# A nanobody against a UbiC transcription regulator-associated domain

The surface covered by the binder was a stretch of β-strands bordered by short helices and loops, where hydrophobic side chains lay among charged ones. It belongs to a UbiC transcription regulator-associated domain-containing protein from Pigmentiphaga sp. NML080357. All structures and binding outcomes here were computed, and none was measured.

Target sequence: MMRRLHSRDGHPYLAARFVLDRELFKQGPPKRFRHEATLPILHELAGKRIAQANQVMTIGSADREMAALLELPLNAPVAHVVRRAIDTSGKLIYVGEGIYRGDSVRLEIALI

Starting nanobody (VHH): EVQLVESGGGLVQAGGSLRLSCVASGIGSSLRVMAWYRQPPGNERDWVATIVQDEPYYADSVKGRFTVSRDNAKNTLYLQMNSLEPEDTATYYCWDVLKDIWGQGTLVTVSS

Computed backbone of the complex, before any changes:
Amino acid sequence: MMRRLHSRDGHPYLAARFVLDRELFKQGPPKRFRHEATLPILHELAGKRIAQANQVMTIGSADREMAALLELPLNAPVAHVVRRAIDTSGKLIYVGEGIYRGDSVRLEIALI
Amino acid sequence: EVQLVESGGGLVQAGGSLRLSCVASGIGSSLRVMAWYRQPPGNERDWVATIVQDEPYYADSVKGRFTVSRDNAKNTLYLQMNSLEPEDTATYYCWDVLKDIWGQGTLVTVSS
């Protein structure tokens, strides 16, 4: 089961696009930068075994489109996230790419 | 305003090769998560390949014959198609996952 943090204060914090196995999304994914993909993802993954899931995060600056969508100033900090999941046979079953507001990302790592 | 334009399609004999190009123009294209789809005549659109950062993934039907790659300096996604078969006949589309933008397609016809 995959979880996604989702703002409840009325301000968008994530612009993301996520694609499950093509069987459910042959017509393409439902929405750009809207990030309510939880139900389709849960439904798609119900019969599959995830062997590995990875995420790469890169810090960048909001371009005009992202600034407007996320309600940020131009060039405000954002986190660019790429995710993918593969099943036990090595088949790609989920891929996602998203942009997070910089002020909505907190990474906490225990060093001791 | 991002646009994707495919090229390189055409008629080729079975066993031949083609290289398709998908040129992205406009603001902010990173080409981090890009895909190739194809639509055979009279059929649904099928997934061909996806590149996630530097990791390529392929449909079983093209594995070992097709190679997806990109050249960030030219803002271009490629699909190298080798050992073509009549079943590979289709209109080929590129897709930008984050922006949910499709190209107009390029027709590939493989004759026996």
């Amino acid at each position: 089961m995959m979880r996604r943090l989702h703002s409840r204060d009325g301000h968008p914090y994530l612009a993301a696009r996520f694609v499950l196995d093509r069987e459910l999304f042959k017509q393409g994914p439902p929405k750009r930068f809207r990030h309510e993909a939880t139900l389709p993802i849960l439904h798609e993954l119900a019969g599959k075994r995830i062997a590995q899931a990875n995420q790469v995060m890169t810090i960048g600056s909001a371009d005009r489109e992202m600034a407007a969508l996320l309600e940020l100033p131009l060039n405000a900090p954002v986190a660019h996230v790429v995710r993918r999941a593969i099943d036990t046979s090595g088949k790609l079953i989920y891929v996602g790419e998203g942009i997070y507001r910089g002020d909505s990302v907190r990474l906490e790592i225990a060093l001791i | 305003e991002v646009q994707l334009v495919e090229s390189g399609g055409g008629l080729v004999q079975a066993g031949g090769s083609l290289r398709l190009s998908c040129v992205a123009s406009g603001i902010g294209s990173s080409l981090r998560v890009m895909a190739w789809y194809r639509q055979p005549p009279g059929n649904e659109r099928d997934w061909v390949a996806t590149i996630v950062q530097d990791e390529p993934y392929y449909a079983d039907s093209v594995k070992g014959r097709f190679t997806v790659s990109r050249d960030n300096a030219k803002n271009t996604l490629y699909l190298q198609m080798n050992s073509l078969e009549p079943e590979d006949t289709a209109t080929y589309y590129c897709w930008d996952v984050l922006k949910d933008i499709w190209g107009q397609g390029t027709l590939v016809t493989v004759s026996s």

Residues are numbered sequentially along each chain, without an antibody numbering scheme. Every mutation is in the binder, and each step was made on, and compared with, the best design so far.

## Step 1: K99E

The model suggested that K99E left affinity far lower than before. In CDR3, K99 had formed a salt bridge with target E65, whereas the variant could not be docked reliably. Reversing the charge probably turned attraction into repulsion, and the mutation was dropped.

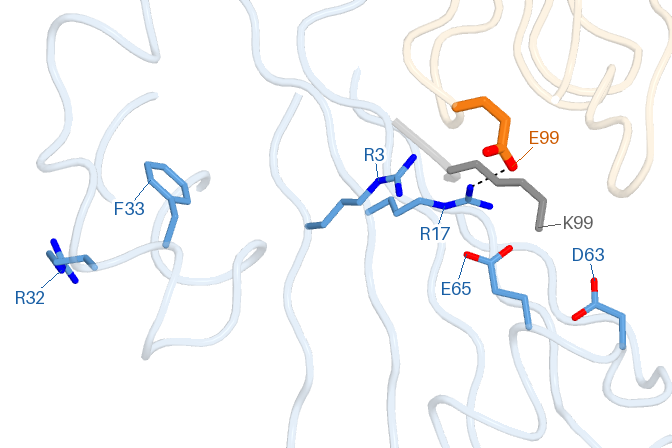
K99E near target D63 and E65, with the old side chain gray, the new one orange and target residues blue. Each close-up shows one of several predicted models, with close polar atoms joined by dashes; the text follows the consensus of the predictions, so the two can differ.

## Step 2: D100S

Taken on its own, D100S appeared binding-neutral in the prediction. This CDR3 aspartate had rested against target R17 and formed a salt bridge with it. Serine gave up the bridge but still touched R17 and also met target M1, so the charge pair seemed dispensable. D100 stayed.

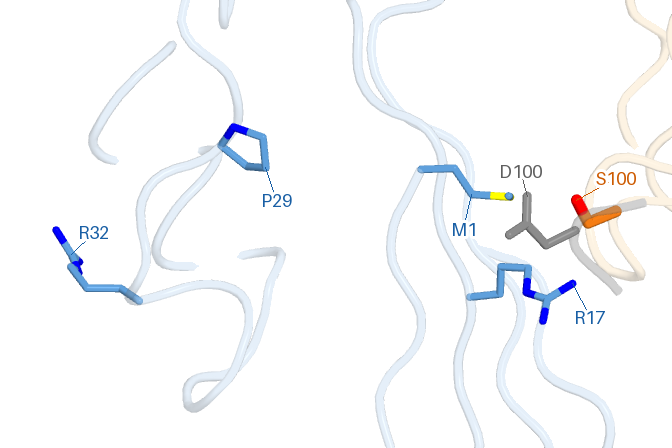
D100S beside target M1 and R17.

## Step 3: K99R

The K99R variant showed improved predicted binding. Lysine had paired only with target E65, while arginine lay against E65 and formed salt bridges with both it and target D63. Its broad guanidinium group probably spanned this acidic patch better. K99R was carried forward.

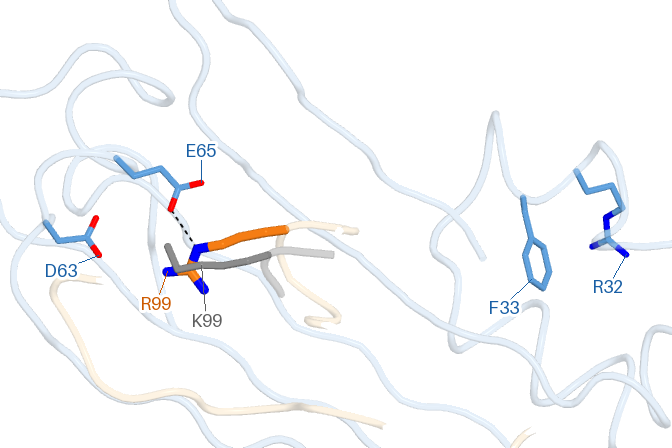
K99R beside target D63 and E65.

## Step 4: S30R/V52I

Carrying S30R/V52I, the binder was predicted to bind better than the best design so far. Position 30 in CDR1 made no lasting contact with either side chain. In CDR2, isoleucine kept valine's contacts with target R84 and V95 and extended to target L92, plausibly filling more of that greasy surface.

The binder also shifted. Its W47 met target L20, and its W95 and V97 met target F18. Meanwhile, binder Q53 left target V82, and binder W95 left target M1 and V19. Neither mutation could be credited alone, and both were kept.

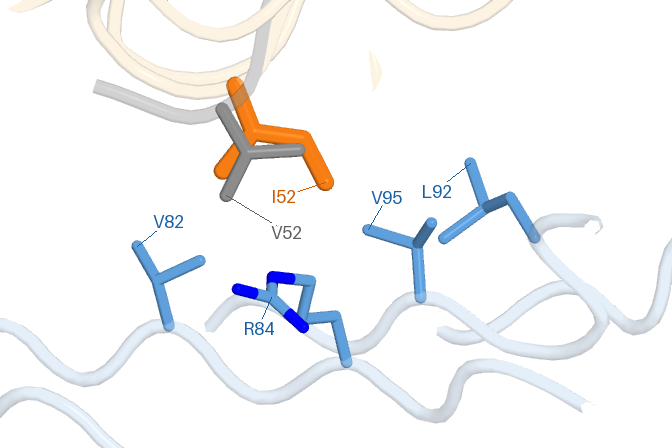
V52I among target V82, R84, L92 and V95.

## Step 5: R32W/D100I

When R32W/D100I was modeled, the complex was strongly destabilized. R32 in CDR1 had hydrogen-bonded to target H80 and lain across H80 and V82, while binder D100 by then touched target R3. No dependable binding mode emerged for the variant. Since serine had been tolerated at 100, the bulky tryptophan was the likelier cause, though this was not isolated. Both mutations were discarded.

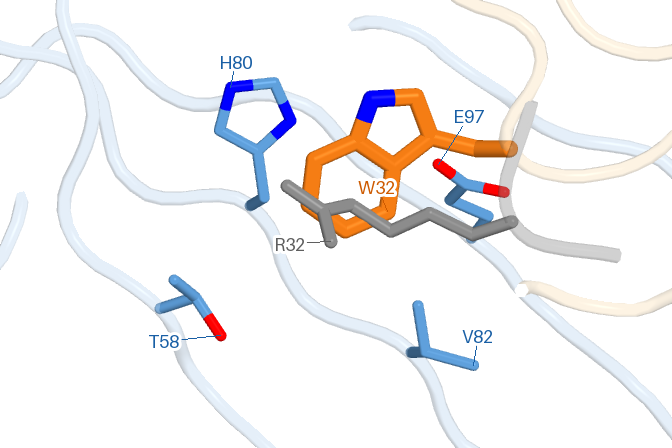
R32W near target T58, H80, V82 and E97.

## Step 6: G28T

G28T was logged with predicted affinity maintained. The CDR1 glycine had no persistent contact, whereas threonine hydrogen-bonded to target D63, as did the neighboring binder S29. Such bonds may do little more than replace bonds to water. G28 was retained.

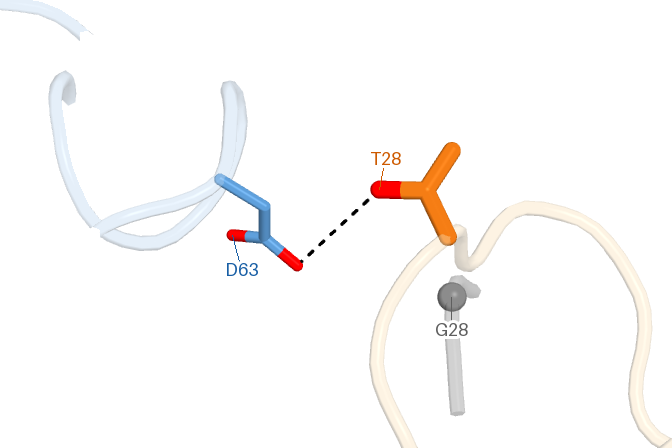
G28T beside target D63.

## Step 7: Y57D

The model indicated that Y57D left affinity much lower than before. The CDR2 tyrosine had hydrogen-bonded to target R84 and covered target I86 and L92, and without it the binder's placement became uncertain. Aspartate could in principle pair with arginine, but it probably could not replace a ring lying on hydrophobic side chains. Y57 stayed.

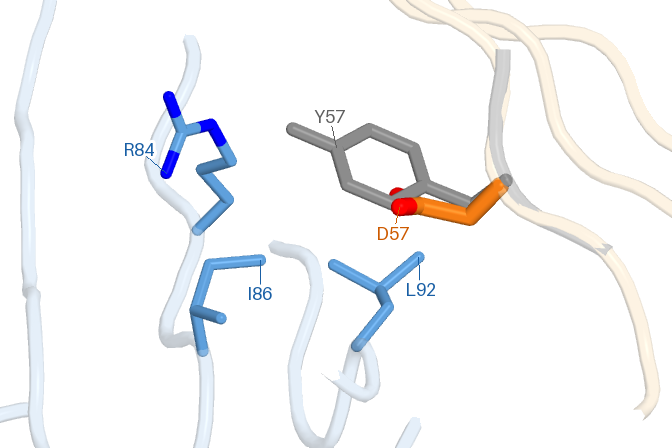
Y57D laid onto the earlier design's pose, with target R84, I86 and L92.

## Step 8: Q53D/V97F

Taken together, Q53D/V97F appeared to favor binding in the model. Q53 in CDR2 had no steady partner, and aspartate only grazed target V56. In CDR3, valine had touched just target F18. Phenylalanine spread over target R17, F18, V19, V95 and E97, and a backbone hydrogen bond linked it to R17.

As the pose moved, binder R32 exchanged its earlier hydrogen bond to target H80 for bonds to target T58 and the backbone of V56 and H80. Binder W47 lost target L20, and binder T50 lost target L92. Burial of the new ring was the most plausible source of the gain, although it was not tested alone. Both mutations were carried forward.

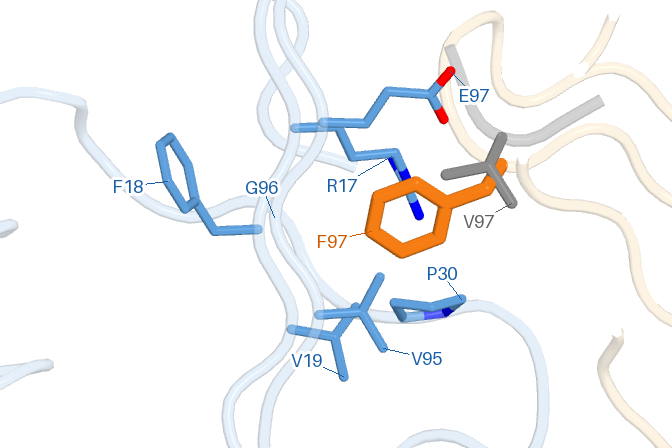
V97F among target R17, F18, V19, V95 and E97.

## Step 9: I52K/Y58G

The I52K/Y58G variant showed sharply reduced predicted binding. I52 had nestled against target R84, L92 and V95, while Y58 in CDR2 only brushed target R22. The variant found no credible pose. Lysine may have brought positive charge too close to R84, and glycine may have loosened the binder's backbone. Neither was kept.

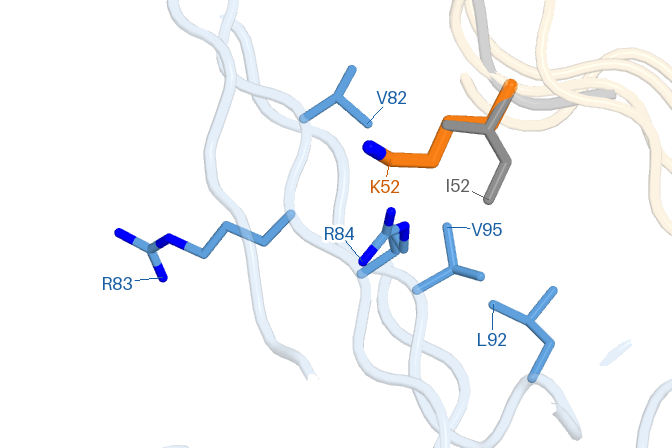
I52K laid onto the earlier design's pose, with target R84, L92 and V95.

## Step 10: F97A/L98R

Carrying F97A/L98R, the binder was expected to bind far worse than the best design so far. Of the phenylalanine's contacts, alanine kept only target F18. L98 in CDR3 had lain on target A16, E97 and I99. Arginine lost A16 but added a salt bridge to target D63 and a backbone hydrogen bond to target R3.

In the shifted pose, binder R32 lost target V82 and its bonds to the target backbone. Binder E44 paired with target R22, and binder T50 returned to target L92. These gains apparently could not offset the lost packing and hydrogen bonds, and the pair was rejected.

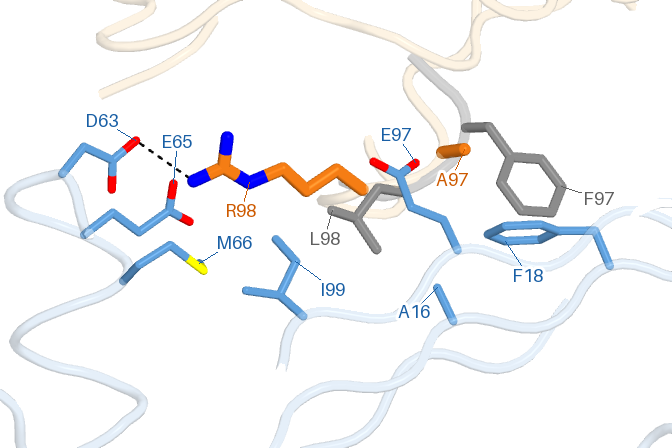
F97A/L98R with target A16, F18, D63, E97 and I99.

## Step 11: I52R/L98I

When I52R/L98I was modeled, the complex was severely destabilized, with no trustworthy arrangement left to inspect. Arginine again put positive charge where isoleucine had met target R84, L92 and V95. L98I was chemically milder, though its different branching could have disturbed the fit against target A16, E97 and I99. Both were dropped.

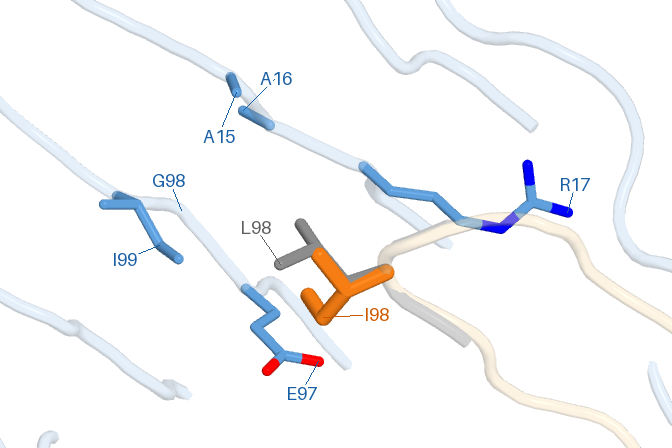
L98I laid onto the earlier design's pose, with target A16, E97 and I99.

## Step 12: E55Q/L98E

E55Q/L98E was logged with predicted affinity greatly worsened and no reliable pose. E55Q removed the charge behind a CDR2 salt bridge to target R84. L98E placed an acid where leucine had touched target A16, I99 and the likewise acidic E97. Either could have been responsible, and neither was kept.

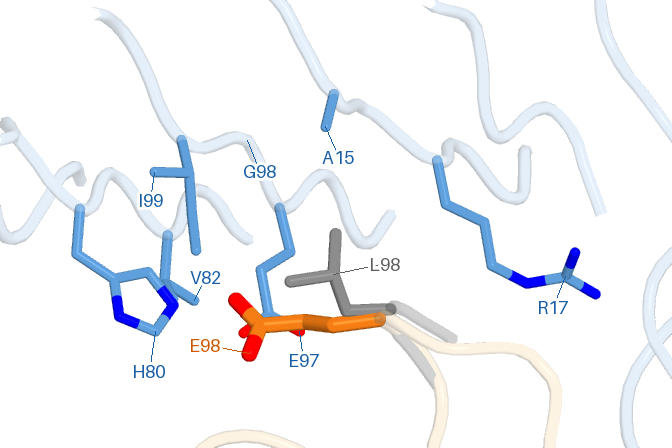
L98E laid onto the earlier design's pose, with target R17, E97 and I99.

## Step 13: V33R

The model suggested that V33R left affinity far below its previous level. This CDR1 valine had sat against target V82, V95 and E97, and the variant did not settle into a convincing complex. Despite the nearby acid, the space was probably too tight and hydrophobic for arginine. V33 stayed.

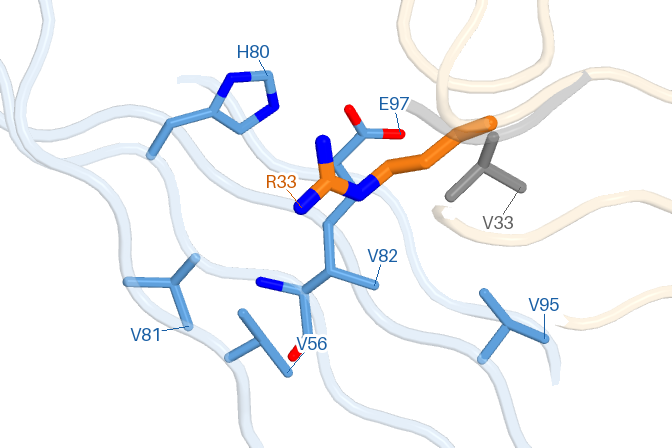
V33R laid onto the earlier design's pose, with target V82, V95 and E97.

## Step 14: I52K/R99N

As a pair, I52K/R99N appeared to disfavor binding strongly in the prediction, and no placement could be trusted. Lysine again replaced the isoleucine beside target R84, L92 and V95, while asparagine lacked the charge for salt bridges to target D63 and E65. Every variant with a basic residue at 52 had fared badly, but always alongside another mutation. Both were discarded.

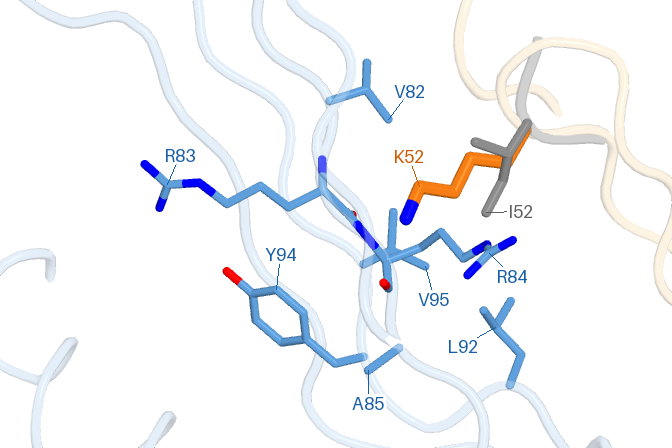
I52K laid onto the earlier design's pose, with target V82, R84, L92 and V95.

## Step 15: R32L/L98F

The R32L/L98F variant showed reduced predicted binding. Leucine at 32 still touched target H80 and V82 but could not make arginine's hydrogen bonds. Phenylalanine at 98 kept the old contacts and added target R3 and A15. Elsewhere, binder V33 lost target E97, and binder R99 lost its bridge to target D63. The lost polar interactions probably outweighed the wider packing, so the pair was not kept.

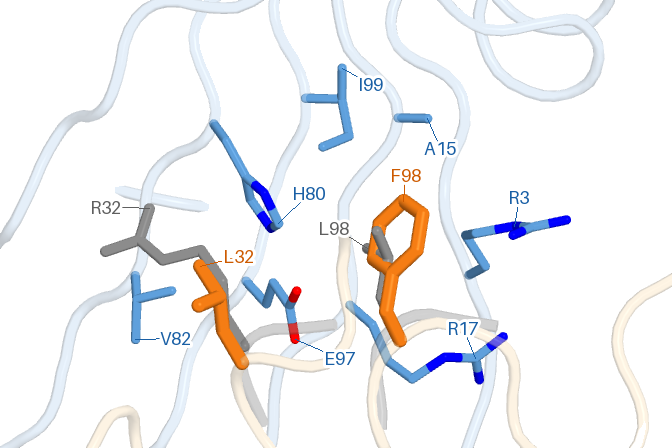
R32L/L98F with target R3, A15, H80, V82, E97 and I99.

## Step 16: G28L/I52V

Carrying G28L/I52V, the binder was predicted to bind about as well as the best design so far. Leucine rested on target D63, which glycine had only skimmed. Valine kept target R84 but lost L92 and V95. Either the changes offset each other, or isoleucine's extra reach mattered less than step 4 had suggested. Neither was adopted.

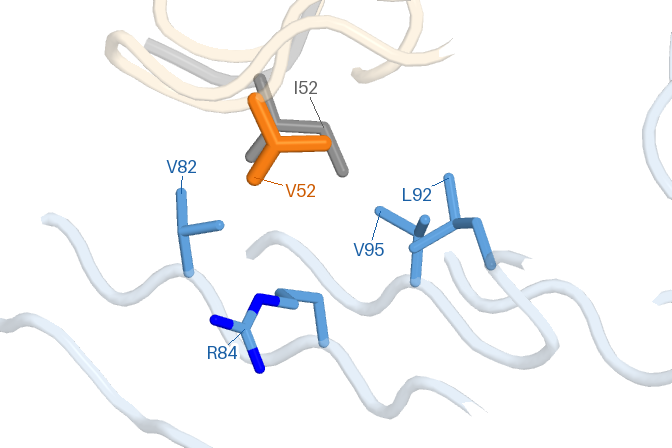
I52V among target V82, R84, L92 and V95.

## The best design

The best design overall came from step 8 and carried S30R/V52I/Q53D/V97F/K99R. It was predicted to bind far better than the starting nanobody, with moderate confidence in the modeled interface.

Its sequence: EVQLVESGGGLVQAGGSLRLSCVASGIGSRLRVMAWYRQPPGNERDWVATIIDDEPYYADSVKGRFTVSRDNAKNTLYLQMNSLEPEDTATYYCWDFLRDIWGQGTLVTVSS

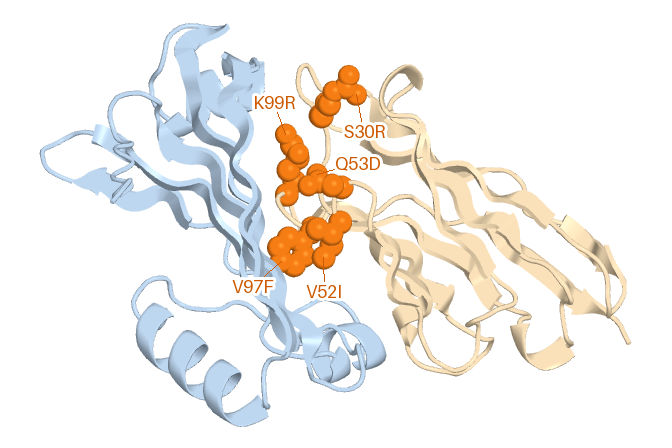
The whole final complex, with the target pale blue, the binder pale orange and side chains that differ from the start as orange spheres.

## What this target wants from a binder

The predictions favored hydrophobic cover over the target's strands. That meant a binder aromatic at 97 over target R17, F18 and V19, a compact valine at 33 against target V82 and V95, and tyrosine at 57 over target I86 and L92. Isoleucine or valine suited binder position 52, and no variant replacing L98 improved on it. Binder framework residues Y37, W47 and W102 met the target's stretch from R22 to P29 but were never varied.

Around that core, the models favored binder arginine at 99 for target D63 and E65, and at 32 for hydrogen bonds to target T58 and the nearby backbone. Binder E55 paired with target R84, though its value was not isolated. The binder's charge at 100 and added contacts from 28 seemed to matter little.

The predictions argued most directly against an acid at binder position 99 or 57 and arginine at 33. On evidence from paired mutations only, they also disfavored positive charge at 52, either charge at 98, a small residue at 97 and a hydrophobic replacement at 32.